A surface that mixes greasy side chains with charged and polar ones poses a chemical problem: a binder must cover the hydrocarbon without stranding polar groups that water would otherwise satisfy. The site here is such a surface, on the UPF0102 protein GX429_07605 from Bacteroidota, and the binder is a nanobody.

The target sequence: MSAHNDIGNEGEERAQAFLREKGYKIRHTNWRTQKFELDIVAEKDGLLIVVEVKTRSTETFEHPKDAVTPKKIRKIVQATQEYILQNNWQGETRFDIISVIPSGQTFNIEHIEDAFLPPIN

The starting nanobody: QVQLQESGGGLVQAGESLRLSCAASGGTSRLIAMGWFRQAPGKEREFVASILLYYDITYAMDFVKGRFTISRDNSKNTLYLQMNSLKPEDTAVYYCAAQTRLSLISPLSTYAYWGQGTQVTVSS

Backbone model:
């Protein structure tokens, strides 16, 4: 494994470790088909949790919504629909963002649960 | 209570088109997704297509992909299913359904609100 110039892969590995520490069961990582890709697909408390990982070496997001564009959101939702079909998932789904942010010689993890949907009153 | 009312069903010949409508009323601001299901005689009710309302993201099952298009008007009060190139195997009662919890392609139990259904019959 080359760690020389692959900060994105390290960020994804750190996000996976964080989720496992929090009690998530990782179902797939870097799930890919010809048309679709998902960073992390996890499961917790009967929910399918699809996590987009954003790794930045020098920048922070100004707003949570700035982490993922509407176009990317559409792609992630479409990929998740295909995942659910192929894996016969029968429950509810949640979309999260994990930001992996440099902090000195390590990284800070921000976990934004339910990042794609507006609040429900 | 959210209320859903389907219309637009009928008898058509194979290859023809129909447009189904579903009028939604009664506190629709909490809806996250709407969809169409169908039930042919002697079969289980099956998912056909859905739309995620906030993003207008649509999905249709492979057995209707390219032939059926789900859409809604800008007011979010009416859901449509445009059915083109109809086949006899599309004969079914079509149901409109709505969710307040997100389950993209999901079991019937995740849909909280249902219409009464509209019959579509496609003759050969």
């Amino acid at each position: 494994m080359s760690a020389h110039n692959d900060i994105g892969n390290e960020g994804e590995e750190r996000a996976q470790a964080f989720l496992r520490e929090k009690g998530y069961k990782i179902r797939h990582t870097n799930w890919r088909t010809q048309k679709f890709e998902l960073d992390i697909v996890a499961e917790k408390d009967g929910l399918l949790i699809v996590v987009e990982v954003k790794t930045r070496s020098t920048e922070t997001f100004e707003h949570p919504k700035d982490a993922v564009t509407p176009k990317k959101i559409r792609k992630i939702v479409q990929a998740t629909q295909e995942y659910i079909l192929q894996n016969n998932w029968q429950g509810e789904t949640r979309f999260d963002i994990i930001s992996v942010i440099p902090s000195g010689q390590t990284f800070n993890i921000e976990h934004i649960e339910d990042a794609f949907l507006p609040p429900i009153n | 209570q959210v209320q859903l009312q389907e219309s637009g069903g009928g008898l058509v010949q194979a290859g023809e088109s129909l447009r189904l409508s579903c009028a939604a009323s009664g506190g629709t601001s909490r809806l996250i997704a709407m969809g169409w299901f169908r039930q042919a005689p002697g079969k289980e009710r099956e998912f056909v297509a859905s739309i995620l309302l906030y993003y207008d993201i649509t999905y249709a099952m492979d057995f209707v992909k390219g032939r059926f298009t789900i859409s809604r008007d800008n007011s979010k009060n009416t859901l449509y299913l445009q059915m083109n190139s109809l086949k006899p195997e599309d004969t079914a009662v079509y149901y409109c359904a709505a969710q307040t919890r997100l389950s993209l392609i999901s079991p019937l139990s995740t849909y909280a609100y249902w219409g009464q259904g509209t019959q579509v019959t496609v003759s050969s």

The target offers a helical stretch from Ile73 to Leu85, a strand bearing Thr93 and Phe95, and loops around Glu92 and Leu117. The nanobody meets them mainly with its CDR2 and CDR3 loops. Numbering is sequential along each chain, with no antibody scheme applied.

Every structure and binding outcome below is a computed prediction, not a measurement. Each step makes changes to the incumbent, the best nanobody so far, and is judged against it.

Is Arg30→Gly/Tyr55→Lys/Tyr59→Leu/Pro107→Ala a gain, a loss or neutral for predicted binding? A loss, with no reliable pose. In the incumbent, CDR2's Tyr55 rests on target Ile73 and Phe116 and hydrogen bonds with Arg74 and the Phe116 backbone. Tyr59 covers target Gln81 and Leu85, Pro107 meets Gln90, and Arg30 has no lasting partner. Trading an aromatic ring for a charge near target Arg74 may be costly, but the four changes cannot be separated.

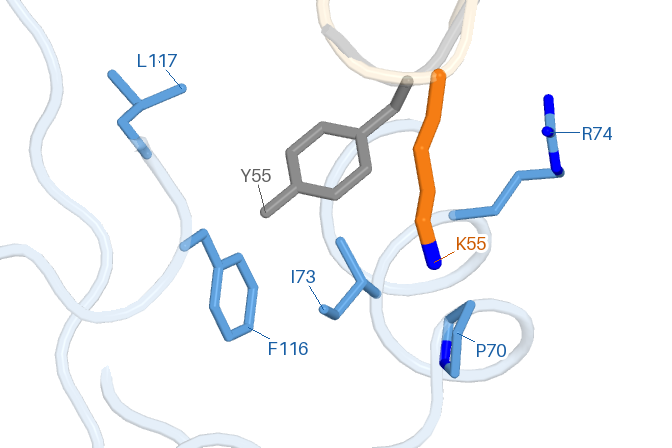
Tyr55→Lys overlaid on the incumbent's pose near Ile73, Arg74 and Phe116, with the old side chain gray, the new one orange and target residues blue. These views use one predicted model apiece and draw its polar contacts as dashes; the description keeps to bonds found in a majority of the models.

True or false: Leu104→Phe changes predicted binding very little. False; it deteriorates, and the binder cannot be placed with confidence. CDR3's Leu104 nestles among target Val77, Thr80, Gln81, Ile84 and Phe95. Phenylalanine is also hydrophobic, so the likely trouble is fitting a larger, rigid ring into that space.

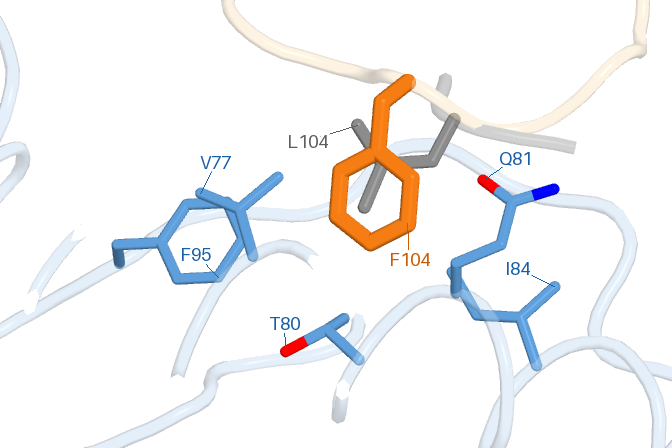
Leu104→Phe among target Val77, Thr80, Gln81, Ile84 and Phe95.

Does Ile57→Ser/Leu102→Phe/Ser103→Pro leave the predicted affinity intact? No, it drops, and no dependable pose emerges. CDR2's Ile57 lies against target Arg74 and Val77, while CDR3's Leu102 touches Phe95 and pairs its backbone with Thr93. Serine offers the helix less hydrocarbon, and proline at 103 could distort the backbone pairing next door. Either might contribute.

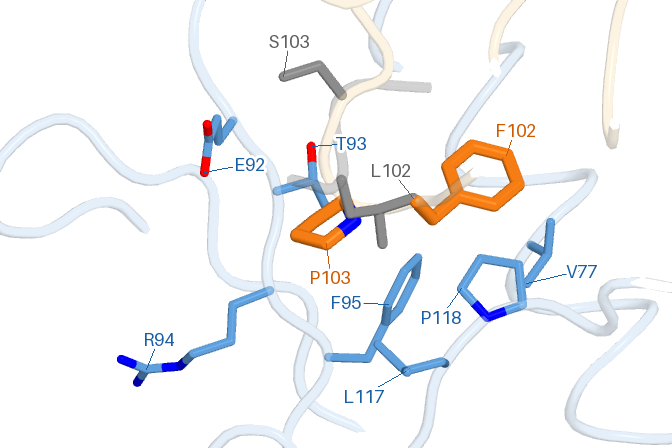
Leu102→Phe/Ser103→Pro near target Glu92, Thr93, Phe95 and Leu117.

Going by the prediction, is Ile105→Val/Ser106→Thr something I'd regret ordering? No, binding is expected to improve, and this becomes the incumbent. The shorter Val105 in CDR3 keeps its contact with target Leu85 but gives up Gln81, and position 106 has no steady partner before or after. These contacts do not explain the gain.

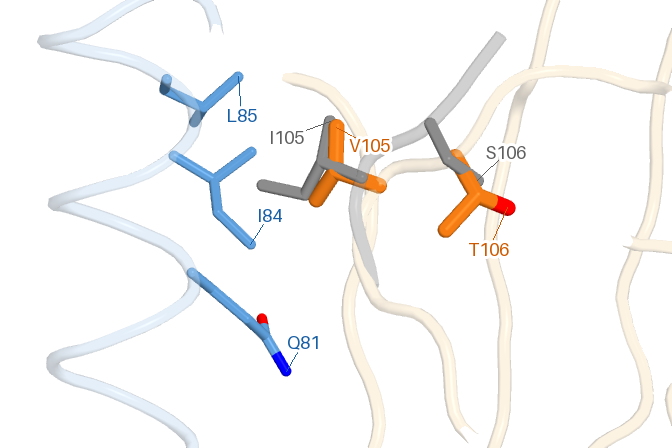
Ile105→Val/Ser106→Thr beside target Gln81, Ile84 and Leu85.

How is Tyr54→Lys/Ile57→Val/Arg101→Ala/Val105→Pro predicted to bind compared with the incumbent? Far more weakly, with no trustworthy pose. The changes remove the ring that sits on target Pro118, shorten the side chain over Arg74 and Val77, delete a salt bridge to Glu92 and put proline where the binder meets Leu85. With so much disturbed, no single culprit can be named.

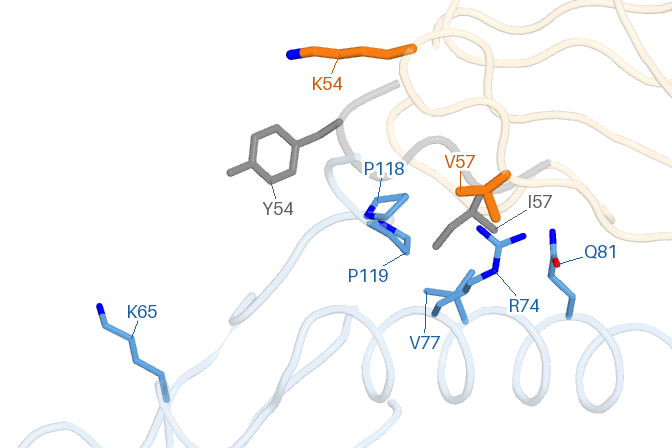
Tyr54→Lys/Ile57→Val near target Arg74, Val77, Pro118 and Pro119.

Should Ile57→Val/Leu102→Phe/Ser103→Arg be considered a downgrade in predicted binding? Yes, a downgrade. Val57 keeps target Arg74 and Val77, Phe102 reaches beyond Phe95 to Phe116 and Leu117, and Arg103 forms a salt bridge with Glu92. However, the binder's Arg101 stops packing against that glutamate, and its Val105 leaves target Leu85. The two arginines may be competing for one partner.

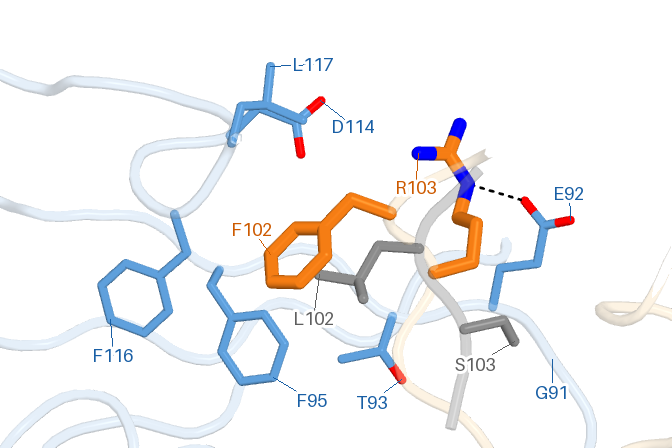
Leu102→Phe/Ser103→Arg with target Glu92, Phe95, Phe116 and Leu117.

Gain, loss or neutral: how is Tyr54→Ala/Thr110→Ser predicted to fare? A loss. Tyr54 in CDR2 lies against target Pro118, whereas alanine only grazes Leu117. Position 110 loses a faint contact with target Glu92, and the binder's Val105 slips off Leu85. Aromatic rings pack well on proline, so the missing ring is a plausible cause, though it is not tested alone.

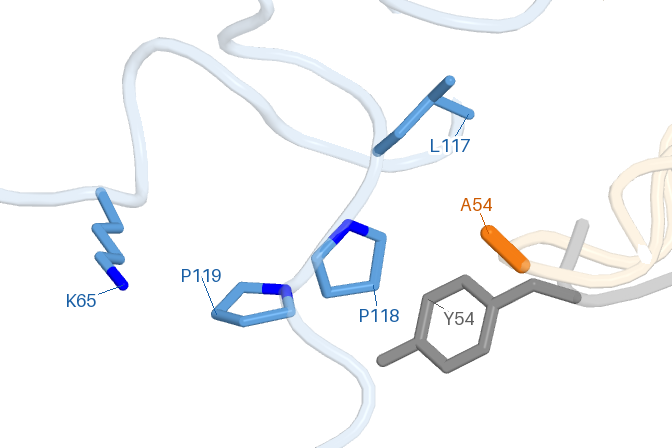
Tyr54→Ala beside target Leu117, Pro118 and Pro119.

True or false: Tyr55→Ile/Ser103→Lys makes little difference to predicted binding. False; it deteriorates sharply, and the pose becomes uncertain. Isoleucine remains greasy, but it lacks tyrosine's flat face for target Ile73 and Phe116 and its hydroxyl for the Phe116 backbone. Lys103, replacing a serine that only brushes the target, also adds a charge near the binder's Arg101 and may share the blame.

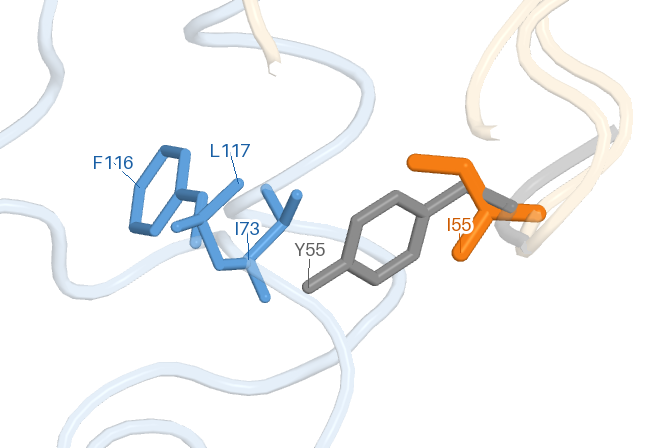
Tyr55→Ile overlaid on the incumbent's pose near target Ile73, Phe116 and Leu117.

Does the computed affinity stay intact with Arg101→Ile/Ser103→Asn/Pro107→Gly? No, it actually increases, and all three changes are carried forward. Ile101 still packs against target Glu92 without the salt bridge, and Gly107 lets go of Gln90. Asn103 hydrogen bonds to the backbone of target Gln90 and Gly91, and through its own backbone to Gln81.

The pose shifts as well. The binder's Leu104 leaves target Val77, Thr80 and Phe95 to lie on Ile84 and Leu85, its Leu102 gains a backbone hydrogen bond to Thr93, and its Tyr54 reaches Ile120. The new arrangement seems to outweigh the lost charge pair.

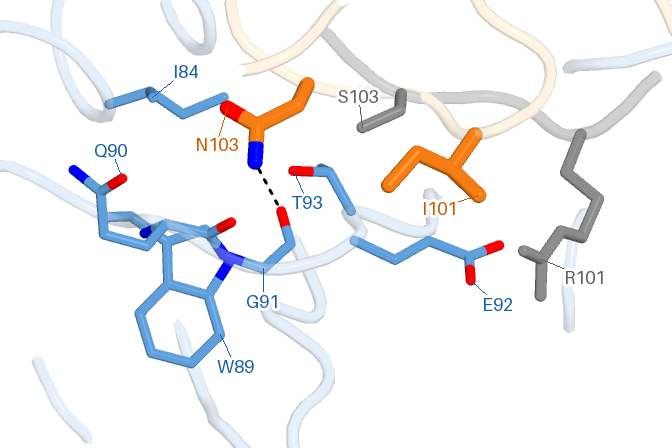
Arg101→Ile/Ser103→Asn near target Gln90, Gly91, Glu92 and Thr93.

Would I regret ordering Asn103→Val/Leu104→Trp, judging by modelled binding? Probably; it gets much worse, and no convincing pose is found. Valine's side chain cannot hydrogen bond to the target backbone at Gln90 and Gly91. Tryptophan may also be too bulky for the leucine's place on target Ile84 and Leu85.

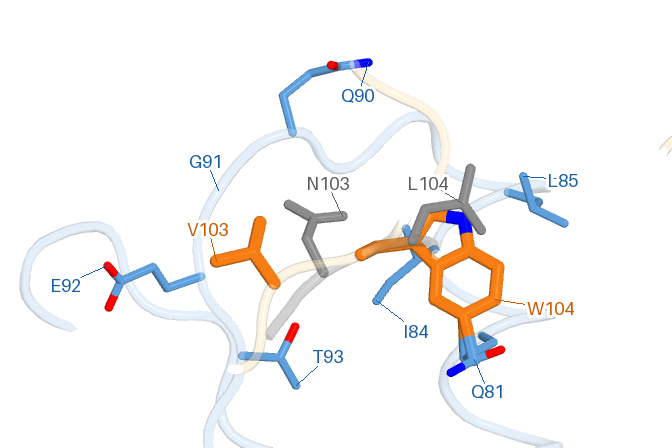
Asn103→Val/Leu104→Trp near target Gln81, Ile84, Leu85, Gln90 and Gly91.

Compared with the incumbent, how is Ser109→Thr expected to bind? Much more weakly. CDR3's Ser109 only skims target Gln90, and threonine has no steady partner, yet the pose moves. The binder's Leu102 and Asn103 lose backbone hydrogen bonds to target Thr93 and Gln81, and its Tyr54 leaves Ile120, although Leu104 picks up Thr80. The added methyl group may act indirectly by reshaping the loop.

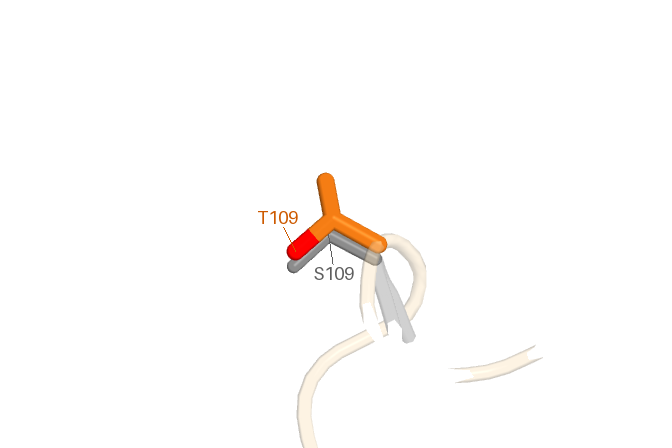
Ser109→Thr, with the earlier binder overlaid on the new pose and no target residue near enough to draw.

Does the prediction make Tyr55→Met/Ile57→Phe/Leu104→Trp a downgrade? Yes, a severe one, without a credible pose. Methionine gives up the ring and hydroxyl that engage target Phe116. Phenylalanine adds bulk against target Arg74, Val77 and Gln78, and tryptophan does so against Ile84 and Leu85. All three are hydrophobic, which suggests that greasiness cannot substitute for fit.

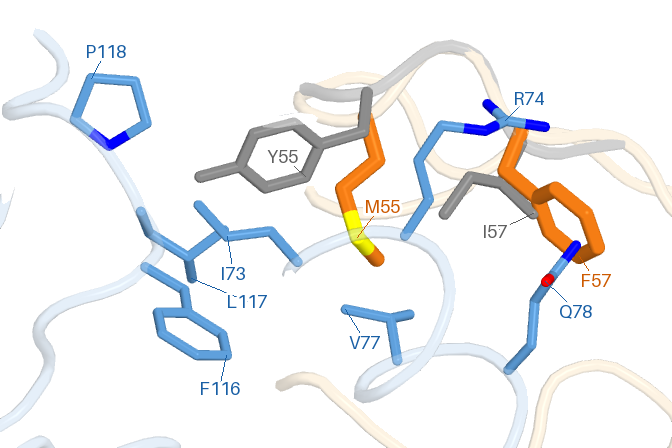
Tyr55→Met/Ile57→Phe overlaid on the incumbent's pose near target Ile73, Arg74, Val77 and Phe116.

Would you label Asn103→Arg a gain, a loss or neutral for predicted binding? A gain, making it the incumbent. Arg103 keeps the backbone hydrogen bond to target Gln81 and packs against Gly91 in place of asparagine's bonds to the Gln90 and Gly91 backbone. The binder's Leu102 gains target Leu117, while its Tyr54 loses Leu117 and Ile120.

A long side chain with a polar tip may suit this exposed loop, though the contacts give no decisive reason. Arg103 appeared earlier in a losing combination, but with Arg101 still present and before the pose shifted.

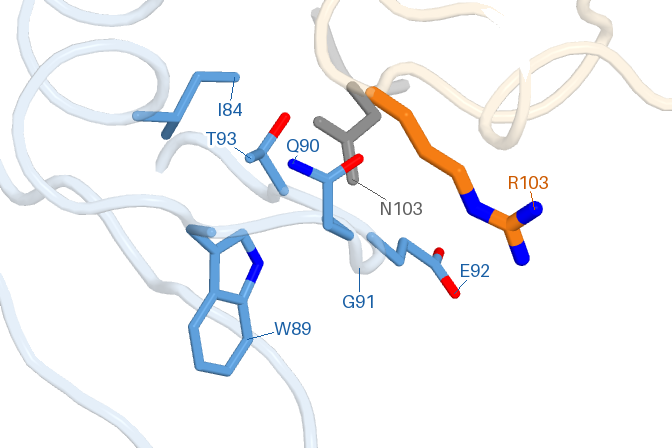
Asn103→Arg beside target Gln90, Gly91 and Glu92.

True or false: with Ile101→Gly/Leu104→Lys, modelled binding hardly moves. False; it worsens. Lys104 still lies on target Ile84 and Leu85 and adds a hydrogen bond to Asn88, but Gly101 all but loses Glu92. The new bond apparently does not pay for lost packing, a looser backbone or a charge beside a greasy patch.

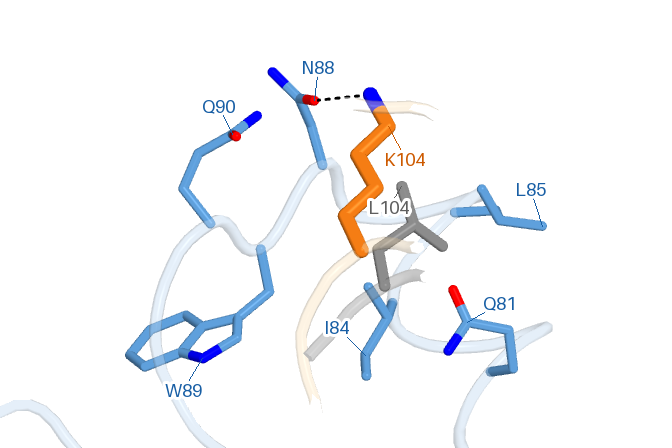
Leu104→Lys with target Ile84, Leu85 and Asn88.

Does Ile57→Val/Leu102→Phe/Val105→Met/Gly107→Ala leave the expected affinity intact? No, it rises, and the changes are kept. Phe102 retains the backbone pairing with target Thr93 and the packing on Phe95 and Leu117, and now also reaches Val77, Gln81 and Ile84. Val57 adds target Arg74 to Val77 and Gln78, Met105 holds Gln81 as valine did, and Ala107 has no steady partner.

Phe102 appears to fill space that the binder's Leu104 vacated when the pose shifted, which could explain why it featured in two losing variants before then. With four changes together, that credit remains an inference.

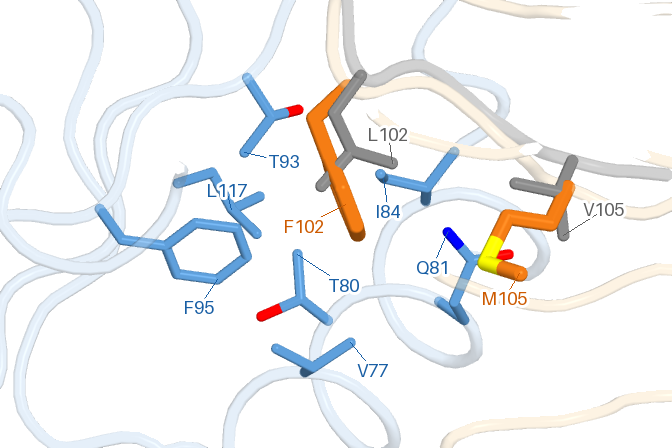
Leu102→Phe/Val105→Met against target Val77, Gln81, Ile84, Thr93 and Phe95.

This design is the best overall, with a confidently modelled interface and far better predicted binding than the start.

Its sequence: QVQLQESGGGLVQAGESLRLSCAASGGTSRLIAMGWFRQAPGKEREFVASILLYYDVTYAMDFVKGRFTISRDNSKNTLYLQMNSLKPEDTAVYYCAAQTIFRLMTALSTYAYWGQGTQVTVSS

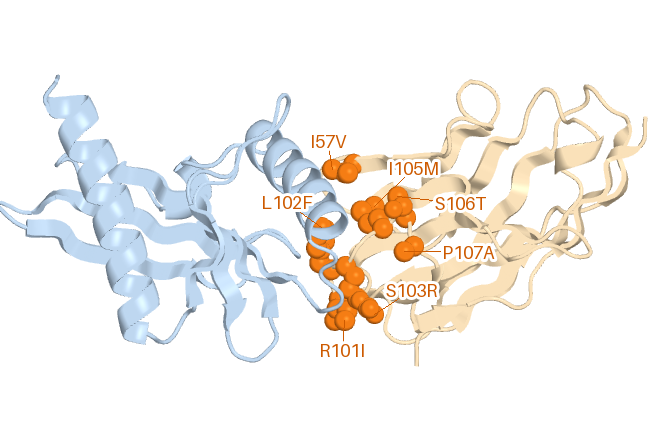
The final complex, with the target pale blue, the binder pale orange and side chains that differ from the start as orange spheres.

The predictions favor a binder that fills the hydrophobic space between the target's helix and strand while hydrogen bonding along its edges. In CDR3, that means Phe102 against target Val77, Ile84, Phe95 and Leu117, its backbone paired with Thr93, and a leucine at 104 on Ile84 and Leu85. Position 103 does well with a polar side chain able to reach the target's Gln90 backbone, preferably arginine once isoleucine occupies 101. The backbones of binder residues 103 and 105 hold target Gln81, and a salt bridge to Glu92 appears dispensable.

In CDR2, the favored designs keep Tyr54 on target Pro118, Tyr55 on Ile73 and Phe116, Tyr59 on Gln81, and a compact branched side chain at 57 over Val77. The predictions discourage an aromatic ring at 104 and threonine at 109. They also count against replacing Tyr54 or Tyr55, though that evidence comes only from combined changes.